The target is a bacterial toxin of the RelE/ParE family, a group whose members are normally held in check by a partner antitoxin. The chemical problem is a surface of mixed character: oily and aromatic side chains lie among lysines, arginines and acids, so a binder has to bury grease and answer charges of both signs at once.

Target sequence: MKIIYKDTFVERFEKQLKYIAKNNPKSARKLKSELLQRIKSIPENPYLFRKSIYFENDSIRDLVHKGYTIVFRIHENQIELFGFIRFQEKPTD

The site spans a strand (Lys2 to Lys6), with Gln78 and Glu80 on another, and helices that supply Phe9, Val10, Phe13, Leu17, Leu36 and Ile39. Around these sit basic Lys18, Arg29, Lys32 and Lys40, and acidic Asp7, Glu11 and Glu14. The binder is a small helical protein of 81 residues.

Starting design: SELAAAVELAESLAEAEGLSPETILKKIEKAVKVLVKYPSEEALSALRFLRFLFAFTDEETEKYSAVVHEALREWARRHSQ

Predicted structure:
């Protein structure tokens, strides 16, 4: 099963990585390494990842890692990585 | 095929620990030189994978990132215009 990297994923990831690296280059390197490992594991069983909370489509799944979400689509023996979202908690009262 | 070999070369860079910076750069240049020739989603995805893999995090990877970004611009000039 092949992994396809879409521009919408890579651009958002690169932007976030640069933001982190301004003050925490070690953290930026660690995030990249950890996400690569998680991404490489997706083809083993892509349906074990939760159904995406952002789309009404059972073939779209979320990989959640340390407050970040990679959104991917399972299609015709391919894994398309197209979304990258930083989850921001709203302040509670 | 030429394209398949270049895609495989790009993917192998995920496992490039222990290689000198010069060797890594030569491999990136070799892969992107081929990938930019093909208007296929497979070639574009491989270029985007390299962009992900060498996203800027330090001075060493900044050089690799620059080569990949230039390759993506060249791909666009050849195929998206």
């Amino acid at each position: 099963m092949k992994i396809i990297y879409k521009d919408t994923f890579v651009e958002r990831f690169e932007k976030q990585l640069k933001y982190i690296a301004k003050n925490n280059p070690k953290s930026a390197r660690k995030l990249k390494s950890e996400l690569l490992q998680r991404i490489k594991s997706i083809p083993e069983n892509p349906y074990l990842f939760r159904k995406s909370i952002y789309f009404e489509n059972d073939s779209i799944r979320d990989l959640v890692h340390k407050g970040y979400t990679i959104v991917f689509r399972i299609h015709e023996n391919q894994i398309e990585l197209f979304g990258f979202i930083r989850f921001q908690e709203k302040p509670t009262d | 095929s030429e394209l398949a070999a270049a895609v495989e070369l790009a993917e192998s860079l995920a496992e490039a620990e222990g290689l000198s910076p010069e060797t890594i750069l030569k491999k990136i240049e070799k892969a992107v030189k081929v990938l930019v020739k093909y208007p296929s989603e497979e070639a574009l995805s491989a270029l985007r994978f390299l962009r992900f893999l060498f996203a800027f995090t330090d001075e060493e990877t900044e050089k690799y990132s620059a080569v990949v970004h230039e390759a993506l611009r060249e791909w666009a000039r050849r195929h998206s215009q």

In the starting model, helix 3 of the binder does most of the work. Phe52 fills the oily part of the site, Arg51 pairs with target Asp7 and Glu14, and Arg48 pairs with Asp7. Both the structures and the binding outcomes below come out of computation, not the laboratory, so each effect is a forecast. The starting design is the first incumbent, and every variant is judged against the incumbent of its moment.

### T61Q

Thr61 sits on helix 4 of the binder, where it makes only a slight contact with target Lys32. The mutation to glutamine lengthens the side chain and adds an amide. Computed binding goes down, and the incumbent stays. Gln61 touches Lys32 as faintly as threonine did. The changes appear in the nearby loop, where binder Thr57 loses its packing on target Leu17 and Ala28; why a change at position 61 should cause this, the contacts don't show.

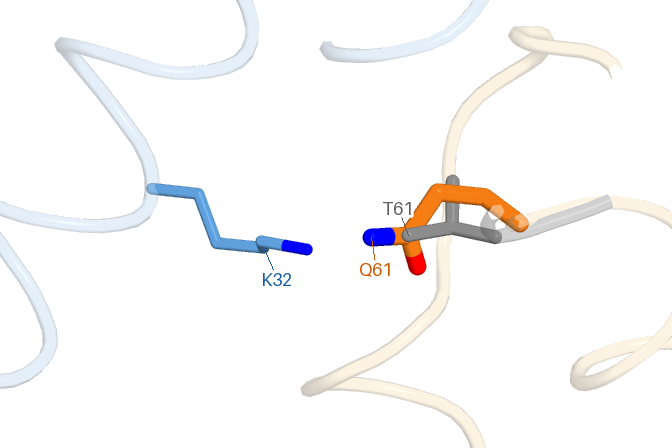
Close-up of T61Q, with target Lys32 drawn; the old side chain is gray, the new one orange and the target's residues blue. These views use one predicted model apiece and draw its polar contacts as dashes; the discussion ignores those that don't recur across predictions.

### A55S

Ala55 lies in the loop after helix 3 and packs its small methyl group against target Phe13 and Glu14. Serine is nearly the same size but carries a hydroxyl. Computed binding stays level, so the incumbent is kept. Ser55 has only light contacts with Phe13, Glu14, Leu17 and Lys32. So small a change in size probably leaves little to gain or lose.

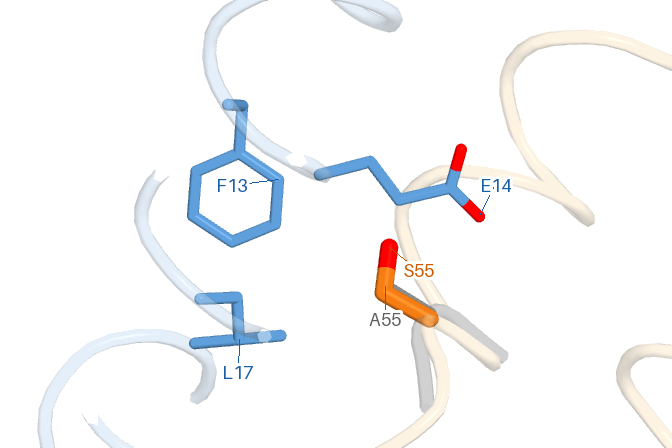
Close-up of A55S, with target Phe13, Glu14 and Leu17 drawn.

### S45T

Ser45, on helix 3, packs on target Ile4, and its side chain hydrogen-bonds to the backbone of target Tyr5. Threonine keeps the hydroxyl and adds a methyl group. The predicted effect is neutral, and the mutation is not carried forward. Thr45 keeps both the packing and the hydrogen bond, which probably explains the even result.

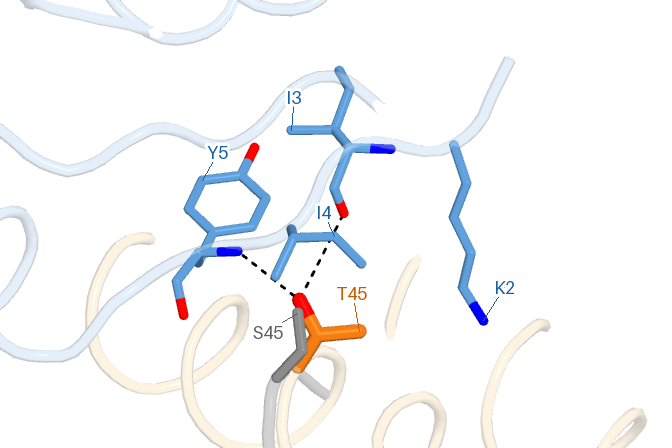
Close-up of S45T, with target Lys2, Ile3, Ile4 and Tyr5 drawn.

### A55V

Here the same loop alanine, packed on target Phe13 and Glu14, becomes valine, which is larger and more oily. The variant comes out about equal to the incumbent, which remains in place. Val55 keeps the old contacts and adds Leu17, while binder Thr57 loses its packing on target Arg29. The gain and the loss may roughly cancel.

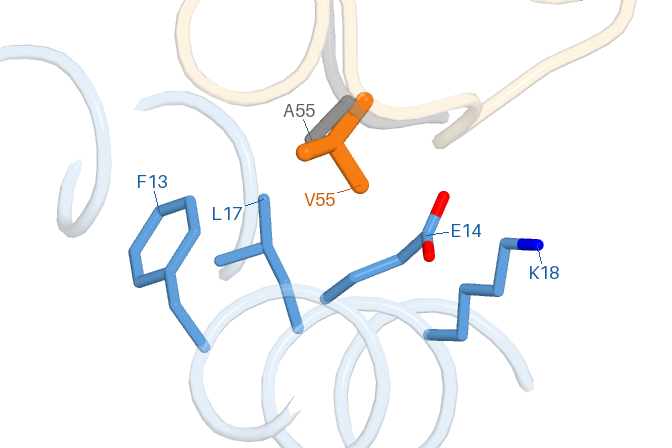
Close-up of A55V, with target Phe13, Glu14, Leu17 and Lys18 drawn.

### E42W

Glu42 on helix 3 forms a salt bridge with target Lys2. Tryptophan exchanges that negative charge for a large aromatic ring. This variant is a poorer predicted binder and is set aside. Trp42 does pack on Lys2, but the charge pair is gone, and packing against a lysine probably doesn't make up for it.

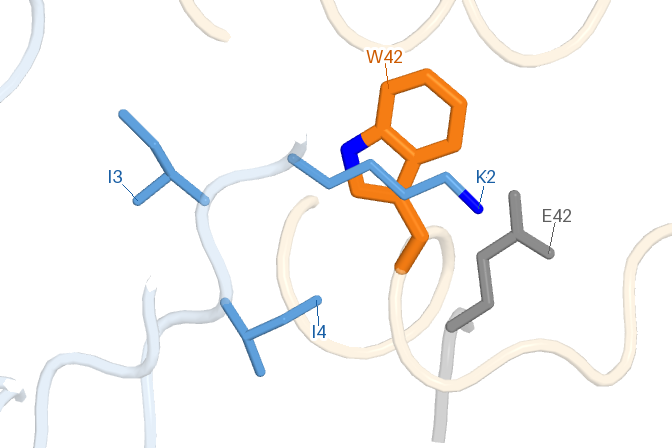
Close-up of E42W, with target Lys2, Ile3 and Ile4 drawn.

### T57Q + D58Q

Two neighbouring loop residues change together. Thr57 packs on target Leu17, Ala28 and Arg29, while Asp58 comes only lightly near Arg29. Both become glutamine. The predicted effect is negative, and the incumbent stands. Gln58 now packs on target Pro25 and hydrogen-bonds to Arg29, but Gln57 keeps only a faint contact with Lys32. The lost threonine packing may outweigh the new contacts, though the pair can't show which mutation is responsible.

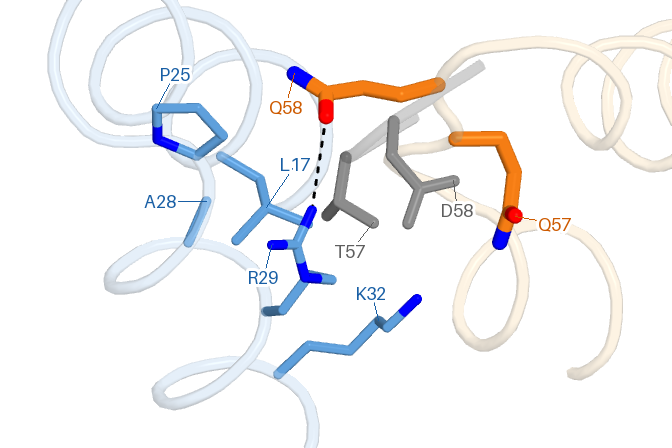
Close-up of T57Q and D58Q, with target Leu17, Pro25, Ala28, Arg29 and Lys32 drawn.

### E15D

Glu15, in a loop of the binder, forms a salt bridge with target Lys40. Aspartate has the same charge on a side chain one carbon shorter. Computed binding goes up, and E15D is carried forward in a new incumbent. Asp15 makes the same salt bridge with Lys40. The contact list therefore offers no clear reason for the gain; it shows only that the shorter acid still reaches its partner.

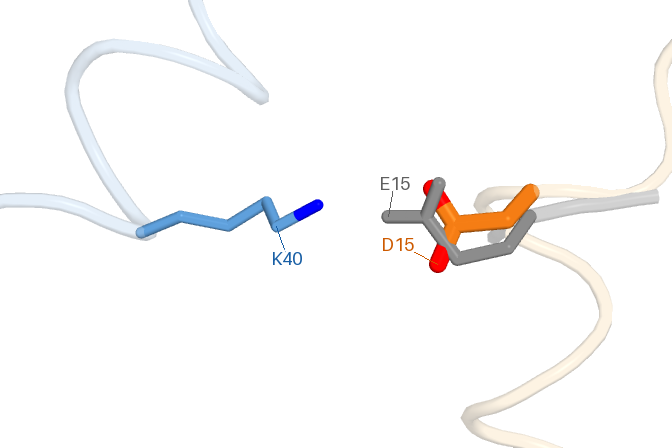
Close-up of E15D, with target Lys40 drawn.

### F52M

Phe52, at the centre of helix 3, packs on target Tyr5, Phe9, Val10, Phe13, Leu36 and Ile39. Methionine is also oily, but it is flexible and has no ring. The result is a poorer predicted binder, so phenylalanine stays. Met52 still packs on Tyr5, Phe9, Val10 and Phe13 but loses Leu36 and Ile39. The likely reason is that a thin chain fills this oily part of the target less fully than a ring.

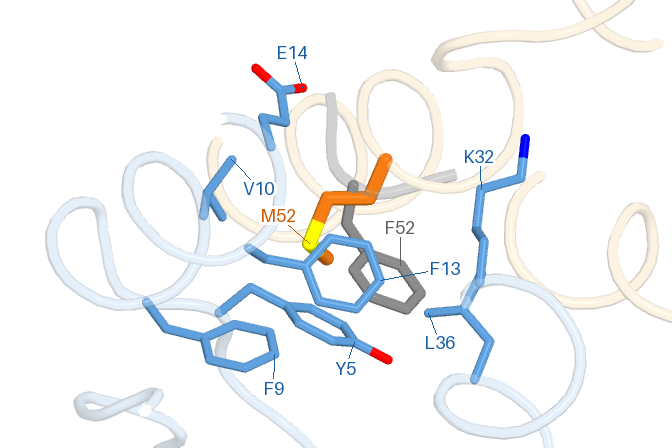
Close-up of F52M, with target Tyr5, Phe9, Val10, Phe13, Glu14, Lys32 and Leu36 drawn.

### P21K

Pro21 is on helix 2 of the binder and has no steady contact with the target. Lysine replaces a rigid, neutral residue with a long, positively charged one. The predicted effect is positive, and P21K joins E15D in the incumbent. Lys21 has no steady target contact either, so the interface doesn't explain the improvement.

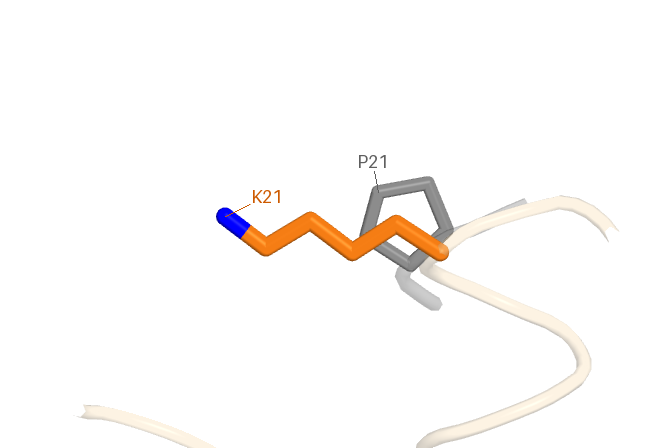
Close-up of P21K, where no target residue is close enough to be drawn.

### R48I

Arg48 on helix 3 packs on target Tyr5, Lys6 and Asp7. It forms a salt bridge with Asp7 but also places its positive charge close to that of Lys6. Isoleucine removes the charge altogether. Computed binding goes down sharply, and the mutation is dropped. Ile48 packs on Tyr5, Asp7 and Val10 but no longer on Lys6. With that much packing still present, the contacts alone don't account for so large a fall.

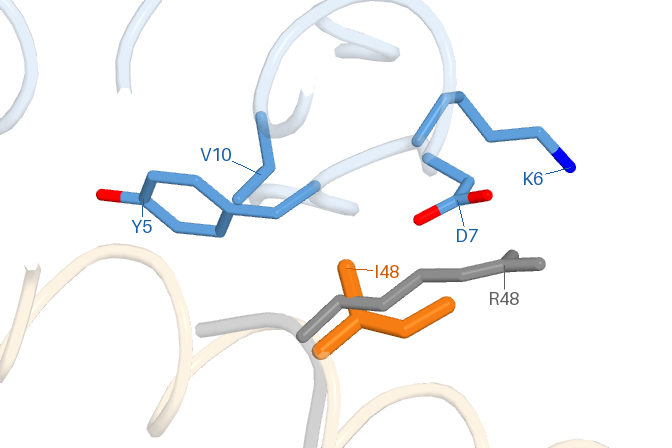
Close-up of R48I, with target Tyr5, Lys6, Asp7 and Val10 drawn.

### S65T

Ser65 on helix 4 makes a slight contact with target Glu14. Threonine adds one methyl group. Small as the change is, the variant is a far poorer predicted binder, and serine stays. Thr65 has no steady target contact, and in the loop the backbone hydrogen bond from binder Ala55 to target Lys32 disappears. Extra bulk at this position may be poorly tolerated.

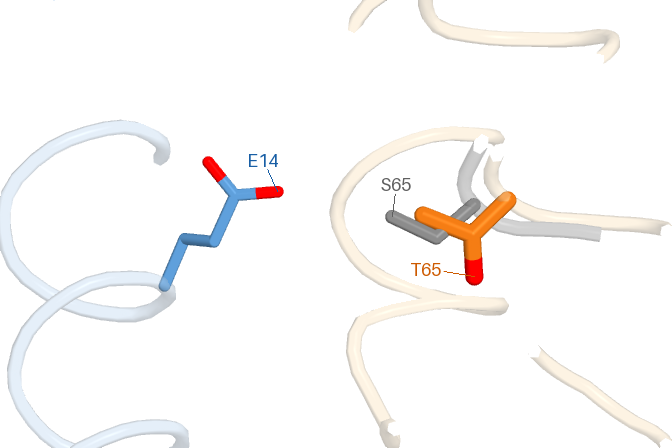
Close-up of S65T, with target Glu14 drawn.

### E42F

Position 42 is tried again, this time as phenylalanine. In the current incumbent's model, Glu42 touches target Lys2 only lightly. Computed binding falls heavily, and the glutamate is retained. Phe42 packs on Lys2 and Ile4, but the whole binder shifts in its pose, and Phe52 loses its packing on target Tyr5. As with tryptophan, a bulky ring seems a poor exchange for an acid beside a lysine.

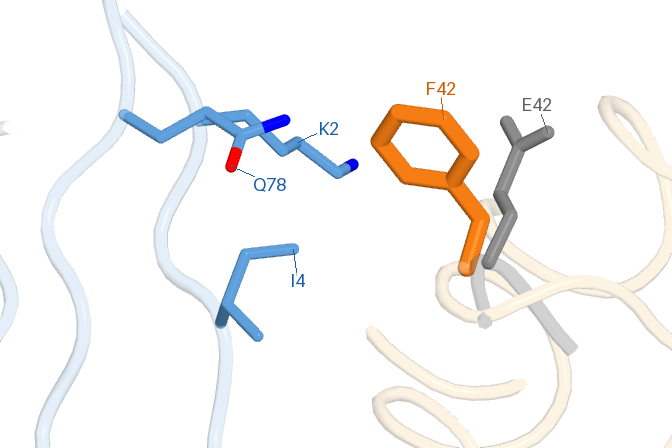
Close-up of E42F, with target Lys2, Ile4 and Gln78 drawn.

### E41K + R48M

Two helix 3 residues change at once. Glu41 forms a salt bridge with target Lys6, and Arg48 has the contacts with Tyr5, Lys6 and Asp7 described above. The first becomes lysine, the second methionine. Taken together, they leave computed binding essentially unchanged, and neither is kept. Lys41 packs on target Ile4, hydrogen-bonds to Gln78 and forms a salt bridge with Glu80; Met48 packs on Tyr5, Asp7 and Val10. New charge pairing may offset what is lost, including all of Thr57's packing in the loop, but the separate effects remain unknown.

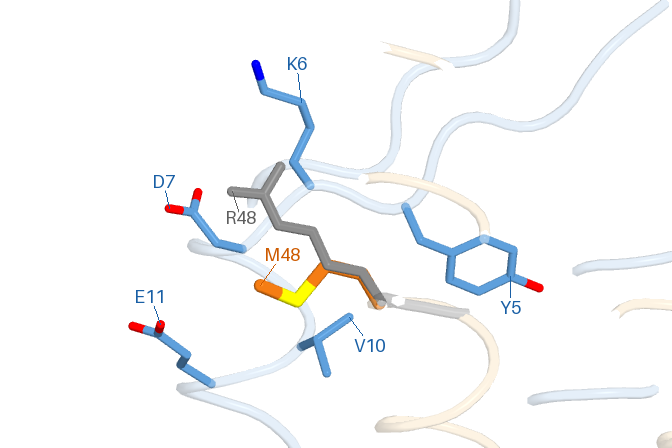
Close-up of R48M from the double variant, with target Tyr5, Lys6, Asp7, Val10 and Glu11 drawn.

### F54Y

Phe54, near the end of helix 3, grazes target Lys32. Tyrosine keeps the ring and adds a hydroxyl. The variant is a poorer predicted binder, and the incumbent is unchanged. Tyr54 has no steady target contact. Binder Glu11 gains a salt bridge with target Lys2, yet Ala55 loses its backbone hydrogen bond to Lys32, and Thr57 its packing on Leu17 and Ala28. The added polarity may suit this position less well.

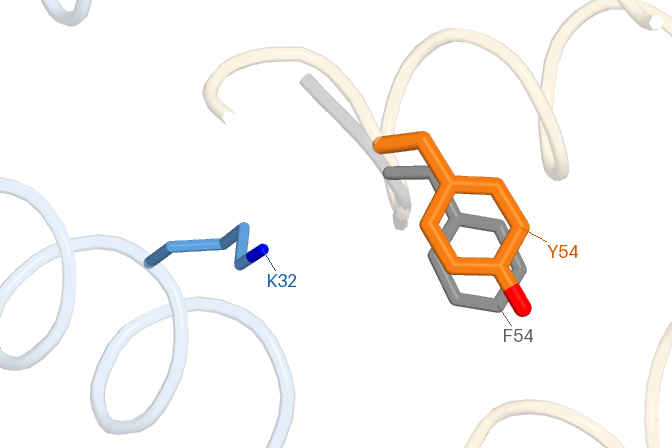
Close-up of F54Y, with target Lys32 drawn.

### E41F

Glu41, with its salt bridge to target Lys6, is now changed alone, to phenylalanine. The predicted effect is strongly negative, and glutamate stays. Phe41 finds no steady contact on the target, and Thr57 again loses its packing. An oily ring can't replace the charge pair with Lys6, which is the probable reason.

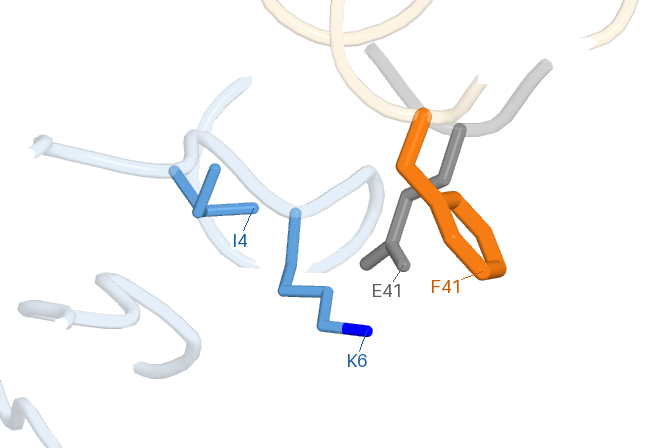
Close-up of E41F, with target Ile4 and Lys6 drawn.

### R51G

Arg51 on helix 3 forms salt bridges with target Asp7 and Glu14 and packs on Val10. Glycine leaves no side chain at all. Computed binding drops by a large margin, and the mutation is rejected. The model no longer settles on a dependable placement for the binder, so no new contacts can be read. Losing the positive charge opposite two acids is the likeliest cause.

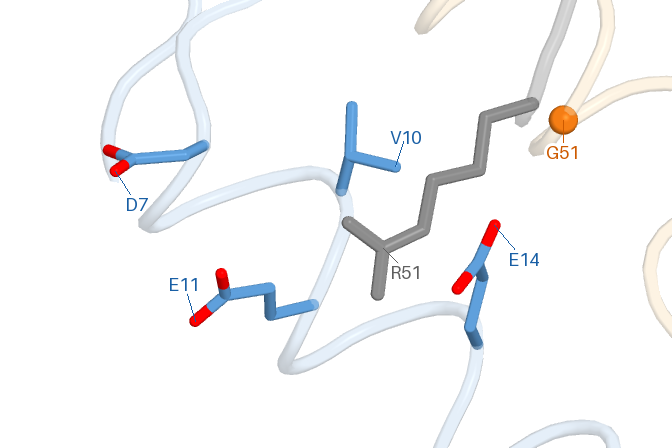
Close-up of R51G, with target Asp7, Val10, Glu11 and Glu14 drawn.

### R48L + F56P

Arg48 again has its salt bridge with target Asp7 and its awkward closeness to Lys6, while Phe56 in the loop packs on target Lys18. They become leucine and proline together. Computed binding goes up, and both mutations enter the incumbent. Leu48 packs on Tyr5, Lys6, Asp7 and Val10; Pro56 packs on Glu14 and Lys18; and binder Arg51 gains a salt bridge with target Glu11. Removing the like charge near Lys6 while keeping the packing may help, but the pair doesn't reveal how much each mutation contributes.

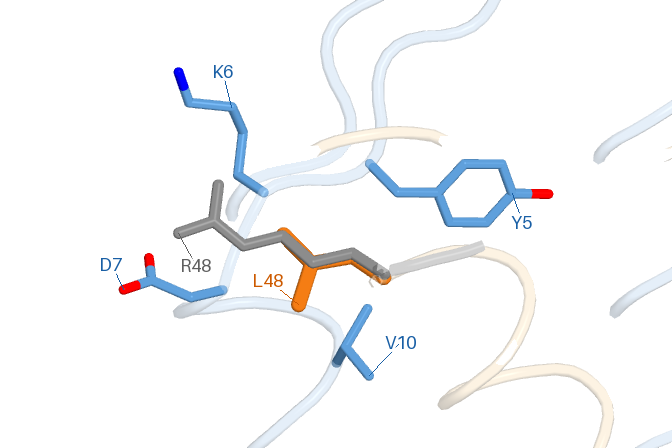
Close-up of R48L, with target Tyr5, Lys6, Asp7 and Val10 drawn.

### R51H

In the new incumbent, Arg51 forms salt bridges with target Glu11 and Glu14 and packs on both, as well as on Val10. Histidine is shorter and mostly uncharged at neutral pH. This is a far poorer predicted binder, and arginine stays. Once more the model gives no trustworthy pose. A weaker, shorter base probably can't serve the two acids as arginine does.

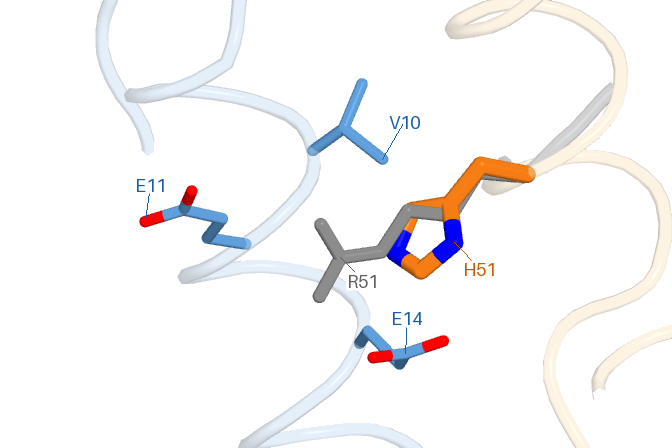
Close-up of R51H, the variant laid onto the earlier design's pose, with target Val10, Glu11 and Glu14 drawn.

### S65Q

Ser65, with its light contact to target Glu14, is tested once more, now as the much longer glutamine. Computed binding falls steeply, and the mutation is not adopted. No reliable pose emerges, so its contacts can't be described. The result fits the suspicion that added size is unwelcome here.

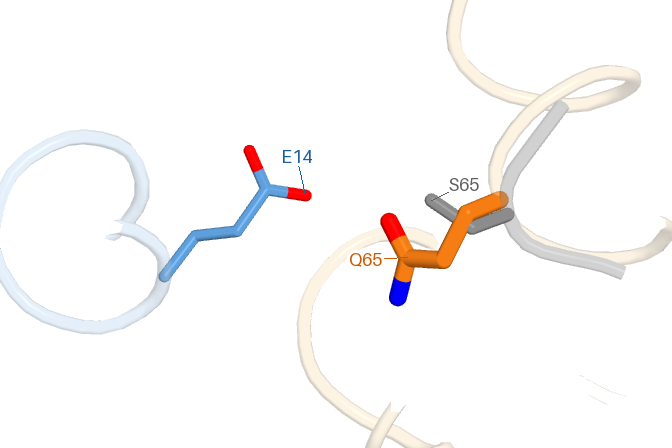
Close-up of S65Q, the variant laid onto the earlier design's pose, with target Glu14 drawn.

### The best design and what the site asks for

The best design carries E15D, P21K and R48L + F56P, and it is a far better predicted binder than the starting design.

Final design: SELAAAVELAESLADAEGLSKETILKKIEKAVKVLVKYPSEEALSALLFLRFLFAPTDEETEKYSAVVHEALREWARRHSQ

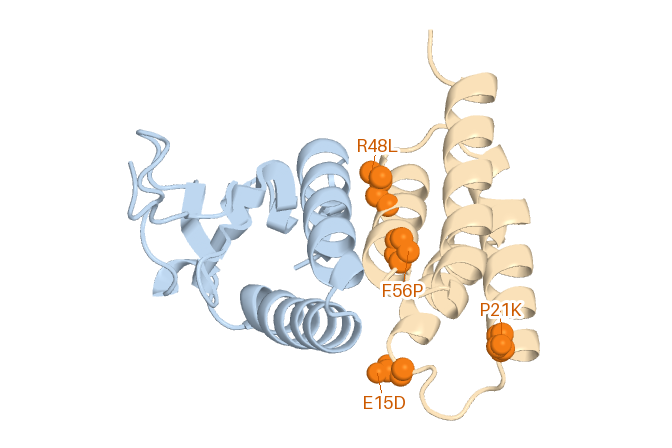
The whole final complex, with the target pale blue, the binder pale orange and the side chains that differ from the start shown as orange spheres.

The predictions favor a binder whose helix 3 carries the interface. Position 51 wants arginine, facing target Glu11 and Glu14; glycine and histidine both fail badly in the models. Position 52 wants a phenylalanine ring among the target's oily residues, since methionine does less well. Position 42 wants an acid near Lys2, not a bulky aromatic. Position 41 wants a charged side chain: glutamate suits Lys6, phenylalanine is strongly disfavored, and lysine is tested only alongside R48M.

Position 48 is subtler. Leucine appears in the best design, but only together with F56P, while isoleucine alone is much worse, so an oily side chain is not enough in itself. At position 15, the shorter acid is preferred opposite Lys40. Position 45 accepts serine or threonine, both of which keep the hydrogen bond to Tyr5's backbone, and position 55 tolerates alanine, serine or valine.

Away from the main contacts, the predictions advise against enlarging Ser65, and less strongly against T61Q and F54Y. Changing Thr57 and Asp58 together to glutamine is also disfavored, with the blame undivided. The gain from P21K is a reminder that a residue without target contacts can still matter to the prediction, for reasons the interface doesn't show.